Designing a Small Binder for a Bacterial ASCH Domain

An arginine in a loop of the target, a bacterial ASCH domain-containing protein, meets side chains from two helices of an 81-residue minibinder. All structures and binding effects here are model predictions, and experiments might show something different.

The target sequence: MVAYNFKKQFVPLIEAGLKRQTIRAPRKRHTKPGEAIQLYTGMRTRACRKLVNPDPICISVEPLLMNDELGIKLDDRWLSQNALETLAVADGFSDWESCSRFFETVHGLPFQGVLIKWEPQEDNQ

The starting binder: DDKYFKIMDNFLEENYKKLSEDELLDELKEMSSSPEAEAFFRKYYKDEWKDYKKNFGGSFKKWMDEFLENWVYSFLDDLKA

The two are predicted to dock like this:
Amino acid sequence: MVAYNFKKQFVPLIEAGLKRQTIRAPRKRHTKPGEAIQLYTGMRTRACRKLVNPDPICISVEPLLMNDELGIKLDDRWLSQNALETLAVADGFSDWESCSRFFETVHGLPFQGVLIKWEPQEDNQ
Amino acid sequence: DDKYFKIMDNFLEENYKKLSEDELLDELKEMSSSPEAEAFFRKYYKDEWKDYKKNFGGSFKKWMDEFLENWVYSFLDDLKA
């Protein structure tokens, strides 16, 4: 039962199926491919609710390093500029510059963590 | 009734620089071991418990411990570097 909480700015994108990934700091246990994950907003408040139903399925968890000069390294490869911009938009930002400023503010750069991606489960309805 | 939202987050705010993630979790579990805490989680997280029970069939205690772990990580994710 792994859960992730999201800031309000990302909620519309997740609900619309436009954001299907998150970048997170290291922790004792992250999700793994094949596992259902719970996506929340307002998790530590009475306004707690799930953003995606049924719970989506994790499809990948990749080690990630973010550096303001070099961009993003996934596993053992630095992304091209085009891939970097594509990832930033997929993560819910206008571009890489906006993405990097967000992570610099929240975590500081360089940042080491994971990129988690999910796919919605088909609604049997 | 909703005092546990503040109690848990105030504890985390006061201690996250002093205690490890495991220590924070252990203390939250300790703080949440009362019948009053159980009533709080049953009231405000009813749907989350219902989904867990349906999908995994585990105990309320096991669900609550896992939810508290996610609470700690949610708090730590919200901190600025």

That arginine is the target's Arg44. Each round changes the binder and compares it with the reference, the best design so far.

Is Tyr45Ser + Asn70Val predicted to strengthen or weaken binding? To weaken it greatly. In the binder's third helix, Tyr45 hydrogen-bonds to the backbone of the target's Met43 and rests against its Cys48; serine keeps neither contact. In the fourth helix, Val70 still packs but loses asparagine's hydrogen bonds to the target backbone at Met1 and Ala3. Either loss could matter.

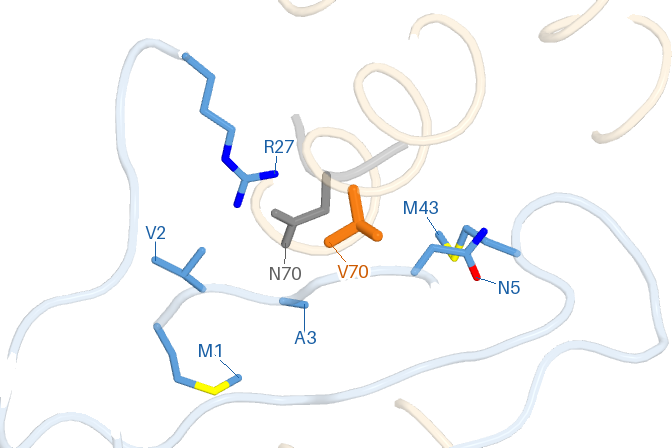
Asn70Val near the target's Met1, Ala3 and Met43, with the old side chain gray, the new one orange and target residues blue. Here and below, any dashes link polar atoms that lie close in one sampled model; the description keeps to bonds found in a majority of the models.

How would binding shift with Ser74Glu + Asp78Glu, both in the fourth helix? It would probably not shift. Glu74 trades serine's hydrogen bond to the target's Arg44 for salt bridges to its Arg24 and Arg27, while Glu78 keeps the bridge to Arg44. Nearby, the binder's Tyr73 loses a hydrogen bond, so gains and losses may cancel.

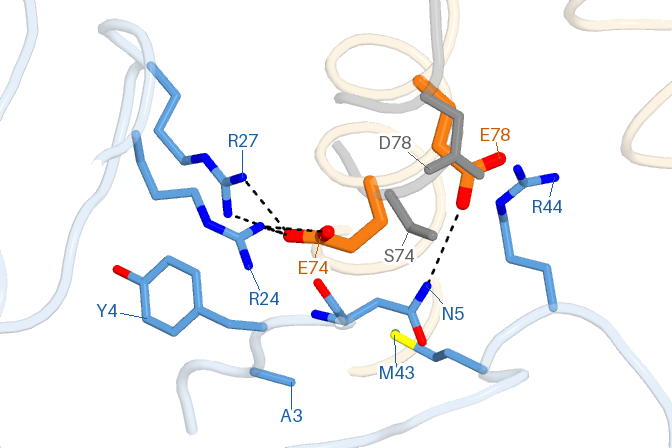
Ser74Glu + Asp78Glu among the target's Asn5, Arg24, Arg27 and Arg44.

Does Phe75Asp + Asp78His make the binder stickier? No, it is predicted to be far less sticky. Phe75 lies against the target's Arg44, and Asp78 pairs with its charge. The variant cannot be placed reliably, so its contacts are unknown, but removing both partners of that arginine is a plausible cause.

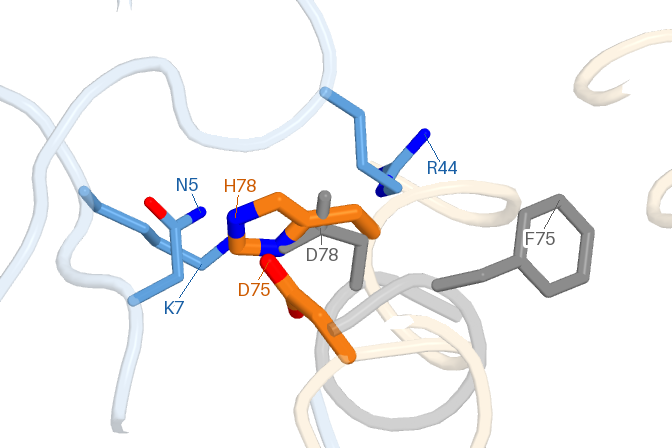
Phe75Asp + Asp78His laid onto the earlier design's pose, beside the target's Asn5, Lys7 and Arg44.

Should you expect Phe5Arg + Ala81Gly to boost binding? No, expect a decline. In the first helix, Arg5 covers the target's Arg44, Thr45 and Arg46 as phenylalanine did and adds a hydrogen bond, but brings positive charge to a positive patch. At the binder's tip, Gly81 loses alanine's backbone bond to the target's Val106 and its contact with His107.

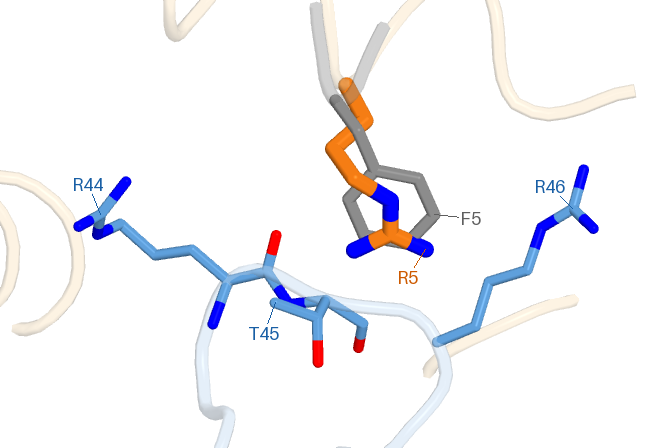
Phe5Arg against the target's Arg44, Thr45 and Arg46.

Does Asp9Glu + Trp71Tyr improve binding, or is it a liability? It improves predicted binding, and the variant becomes the reference. Glu9 in the first helix keeps the salt bridge to the target's Arg44, and Tyr71 in the fourth keeps a ring against it. These similar contacts do not explain the gain.

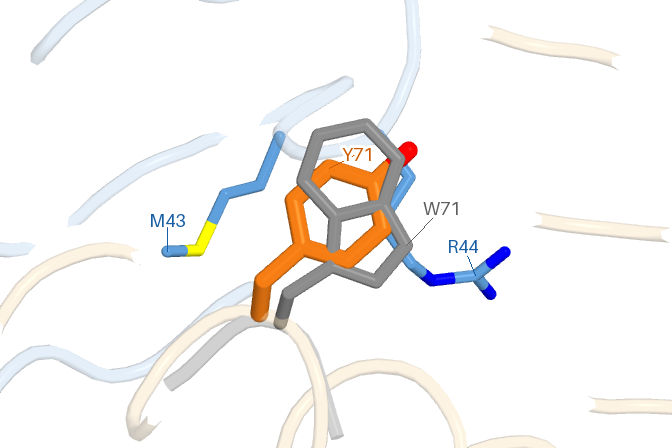
Trp71Tyr beside the target's Met43 and Arg44.

What happens to binding with Glu9Asp + Glu48Arg? Predicted binding drops sharply. Asp9 still pairs with the target's Arg44. In the third helix, Arg48 keeps glutamate's contact with the target's Tyr40 and adds a hydrogen bond to the Cys48 backbone. Positive charge near the target's Arg49 and Lys50 may outweigh that bond, though undoing Glu9 could contribute.

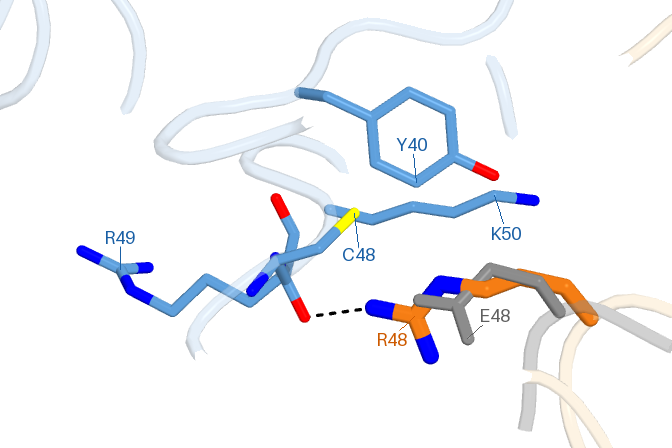
Glu48Arg near the target's Tyr40, Cys48, Arg49 and Lys50.

Is Asp22Val + Phe56Lys + Phe75Met predicted to strengthen or weaken binding? To weaken it. Val22, in the second helix, gives up a salt bridge to the target's Lys28. Lys56, in the third, only grazes the target's Met1, where phenylalanine packed. Met75 still lies against the target's Arg44, though without a flat ring. All three could share the cost.

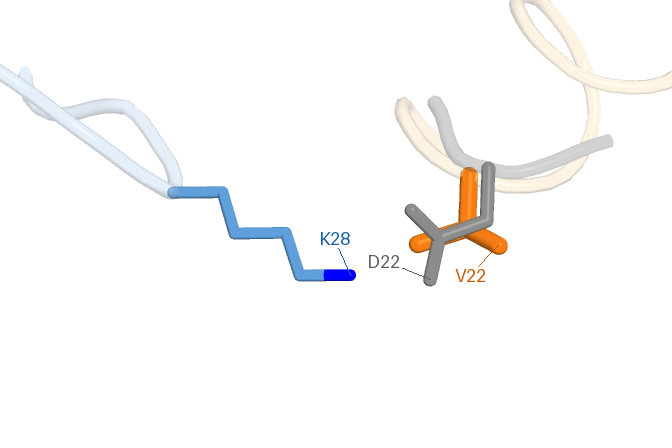
Asp22Val beside the target's Lys28.

How would binding shift with Asp51Arg + Asp78Ala? It would likely weaken a great deal. In the third helix, Arg51 turns a salt bridge with the target's Lys50 into a meeting of like charges. Ala78 cannot pair with the target's Arg44. Both changes remove an acid facing a positive side chain.

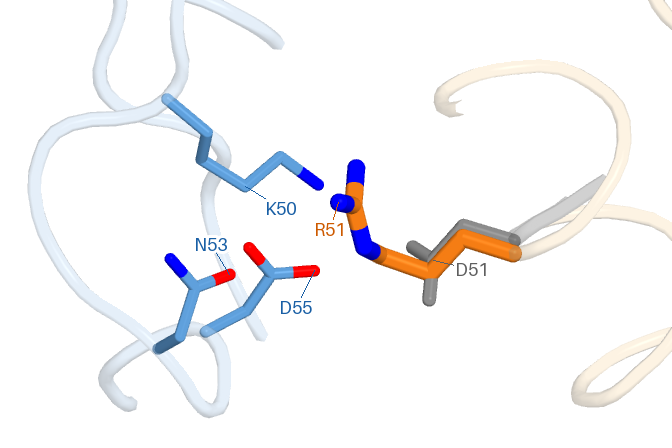
Asp51Arg near the target's Lys50, Asn53 and Asp55.

Does Glu66Lys + Asp78Asn make the binder stickier? No, the prediction is less sticky. Lys66, in the fourth helix, loses glutamate's hydrogen bond to the backbone of the target's Met1. Asn78 has aspartate's size without its charge, and the bridge to the target's Arg44 disappears, suggesting that shape alone is not enough there.

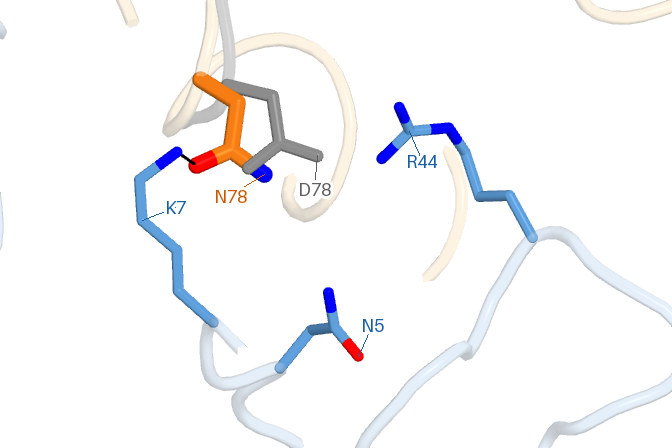
Asp78Asn near the target's Asn5, Lys7 and Arg44.

Should you expect Glu48Gln + Asn70His to boost binding? Yes, a boost is likely, and this becomes the reference. Gln48 gains the hydrogen bond to the target's Cys48 backbone that arginine made, without the positive charge. His70 packs against the target's Val2 and Ala3 and keeps the backbone bond to Ala3, though not to Met1. The binder's Glu21 and Tyr73 also gain bonds to the target backbone at Lys28 and Arg29, so the credit cannot be assigned.

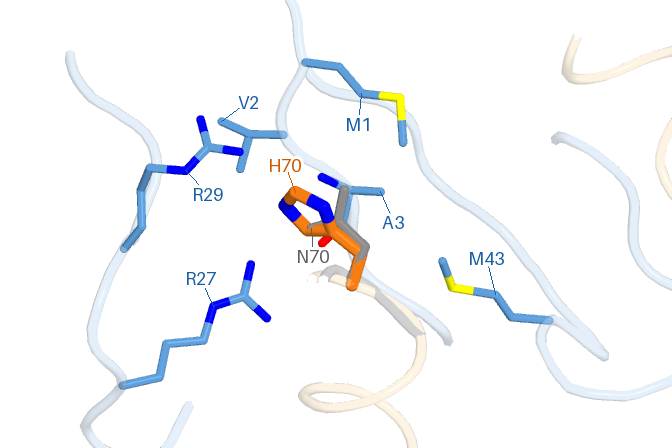
Asn70His beside the target's Met1, Val2 and Ala3.

Does Tyr73Asp + Lys80Trp improve binding, or is it a liability? It is predicted to be a serious liability. Asp73, in the fourth helix, forms salt bridges with the target's Arg27 and Arg29 but loses tyrosine's ring and the backbone bond to Arg29. In the binder's tail, Trp80 reaches the target's Ala25 and His107, where lysine made little contact. The binder's Tyr52 and Glu66 meanwhile release the target's Met1, so the new contacts may come at the expense of overall fit.

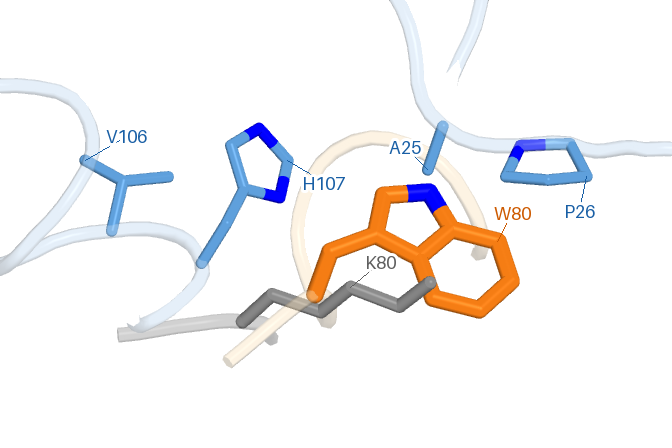
Lys80Trp near the target's Ala25, Val106 and His107.

What happens to binding with Phe67Met + Lys80Arg + Ala81Val? Predicted binding decreases. In the fourth helix, Met67 stays on the target's Met43 but exchanges its Met1 for Tyr40. Arg80 remains marginal, and Val81 adds contact with the target's His107. The binder's Glu21, Glu66 and Glu69 all lose polar contacts, which may account for the decline.

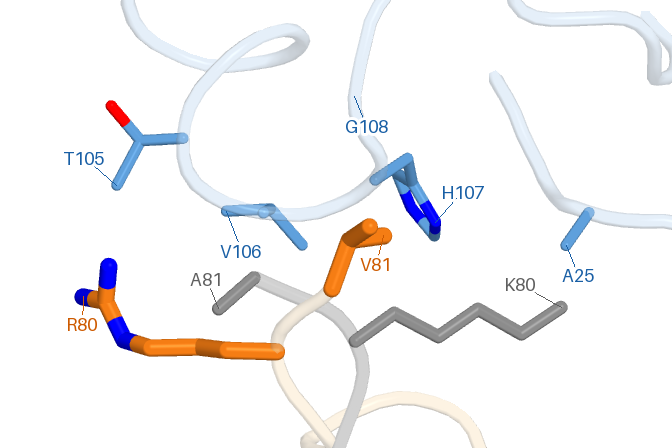
Lys80Arg + Ala81Val near the target's Val106 and His107.

Is Leu25Ile + Pro35Lys + Asp77Glu predicted to strengthen or weaken binding? To strengthen it, making this the reference. In the fourth helix, the longer Glu77 pairs with both Arg24 and Arg27 of the target, where aspartate reached only Arg24. Ile25 just brushes the target's Lys28, and position 35 has no lasting contact before or after, so these two might act through the binder's own fold.

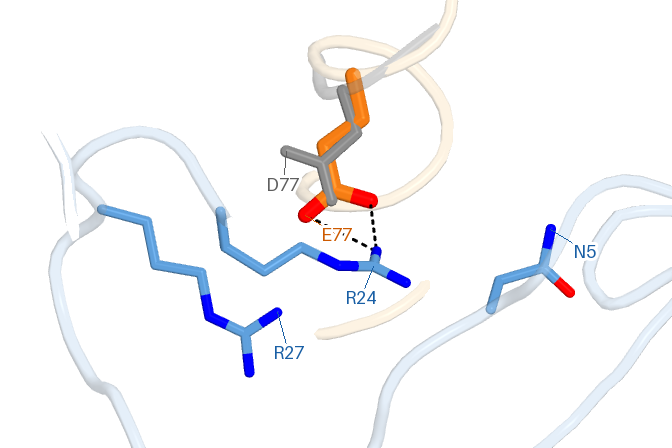
Asp77Glu beside the target's Arg24 and Arg27.

How would binding shift with Tyr45Asp + Ala81Asp? It would likely weaken severely. Asp45 loses tyrosine's hold on the target's Met43 and Cys48, Asp81 leaves its His107, and the binder's Phe67 comes away from both target methionines, Met1 and Met43. Like serine, aspartate is probably too short to replace Tyr45.

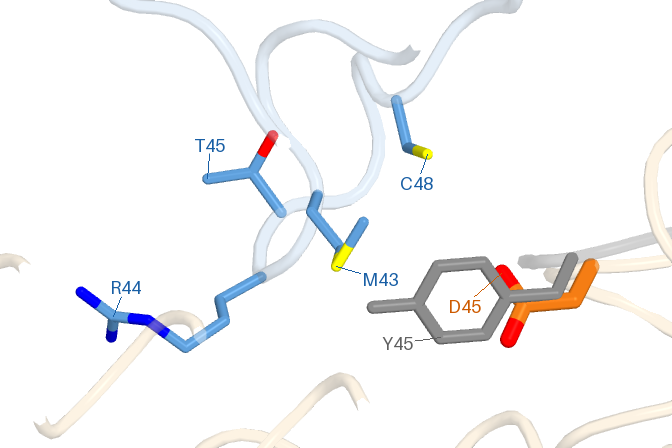
Tyr45Asp near the target's Met43 and Cys48.

Does Glu9Asp + Glu77Asp make the binder stickier? No, it is predicted to be about equally sticky. Asp9 keeps its bridge to the target's Arg44, while Asp77 keeps the target's Arg24 and loses Arg27. Acid length seems to matter little here, which casts doubt on crediting either glutamate for the earlier gains and points to Glu48Arg in the earlier sharp drop.

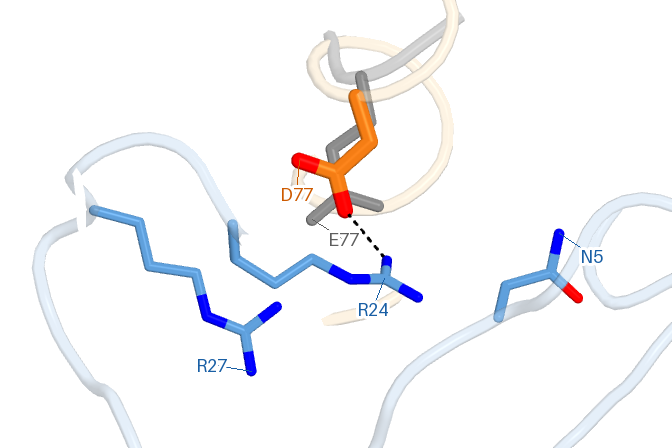
Glu77Asp beside the target's Arg24 and Arg27.

Should you expect Ser74Asp + Ala81Arg to boost binding? No, expect much the same. Asp74 gains a salt bridge to the target's Arg44 and a hydrogen bond to its Asn5, but the binder's Glu77 loses both salt bridges, and Arg81 only skims the target's His107. Again, an acid at position 74 seems to trade one set of contacts for another.

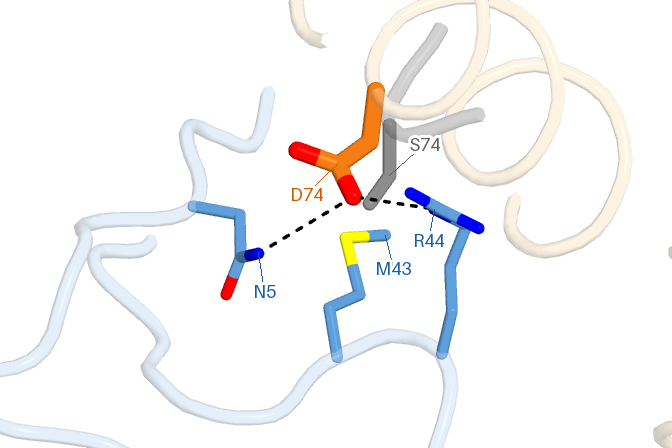
Ser74Asp near the target's Asn5, Met43 and Arg44.

The best design carries Asp9Glu + Leu25Ile + Pro35Lys + Glu48Gln + Asn70His + Trp71Tyr + Asp77Glu. It is predicted to bind far better than the start, with a confidently modelled interface.

The final binder: DDKYFKIMENFLEENYKKLSEDELIDELKEMSSSKEAEAFFRKYYKDQWKDYKKNFGGSFKKWMDEFLEHYVYSFLEDLKA

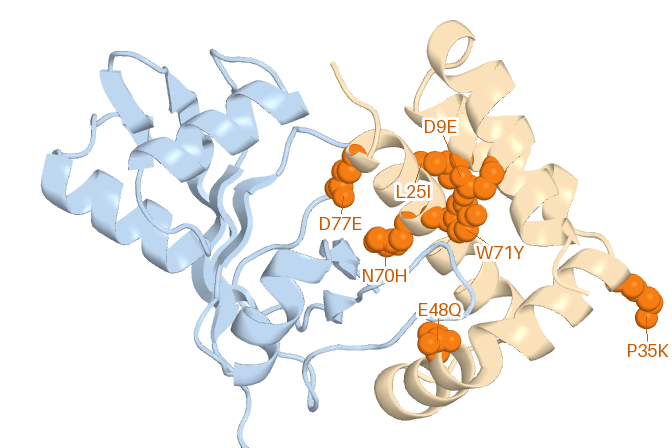
The final complex, with the target pale blue, the binder pale orange and side chains that differ from the start as orange spheres.

Since changes always come in groups, lessons about single positions remain inferences. The predictions favor surrounding the target's Arg44 with aromatic rings at binder positions 5, 71 and 75 and acids at 9 and 78. They also favor acids at 22, 51 and 77, facing the target's Lys28, Lys50 and arginines 24 and 27. Along the target backbone, they favor the binder's Tyr45, Gln48, Glu66, His70 and Tyr73 as hydrogen-bond partners, with Phe67 against the target's methionines.

The predictions discourage positive charge at binder positions 5, 48 and 51, removing the acid at 78, and shortening the tyrosines at 45 and 73. Even on this positive surface, they favor keeping well-seated rings and backbone hydrogen bonds over simply adding salt bridges.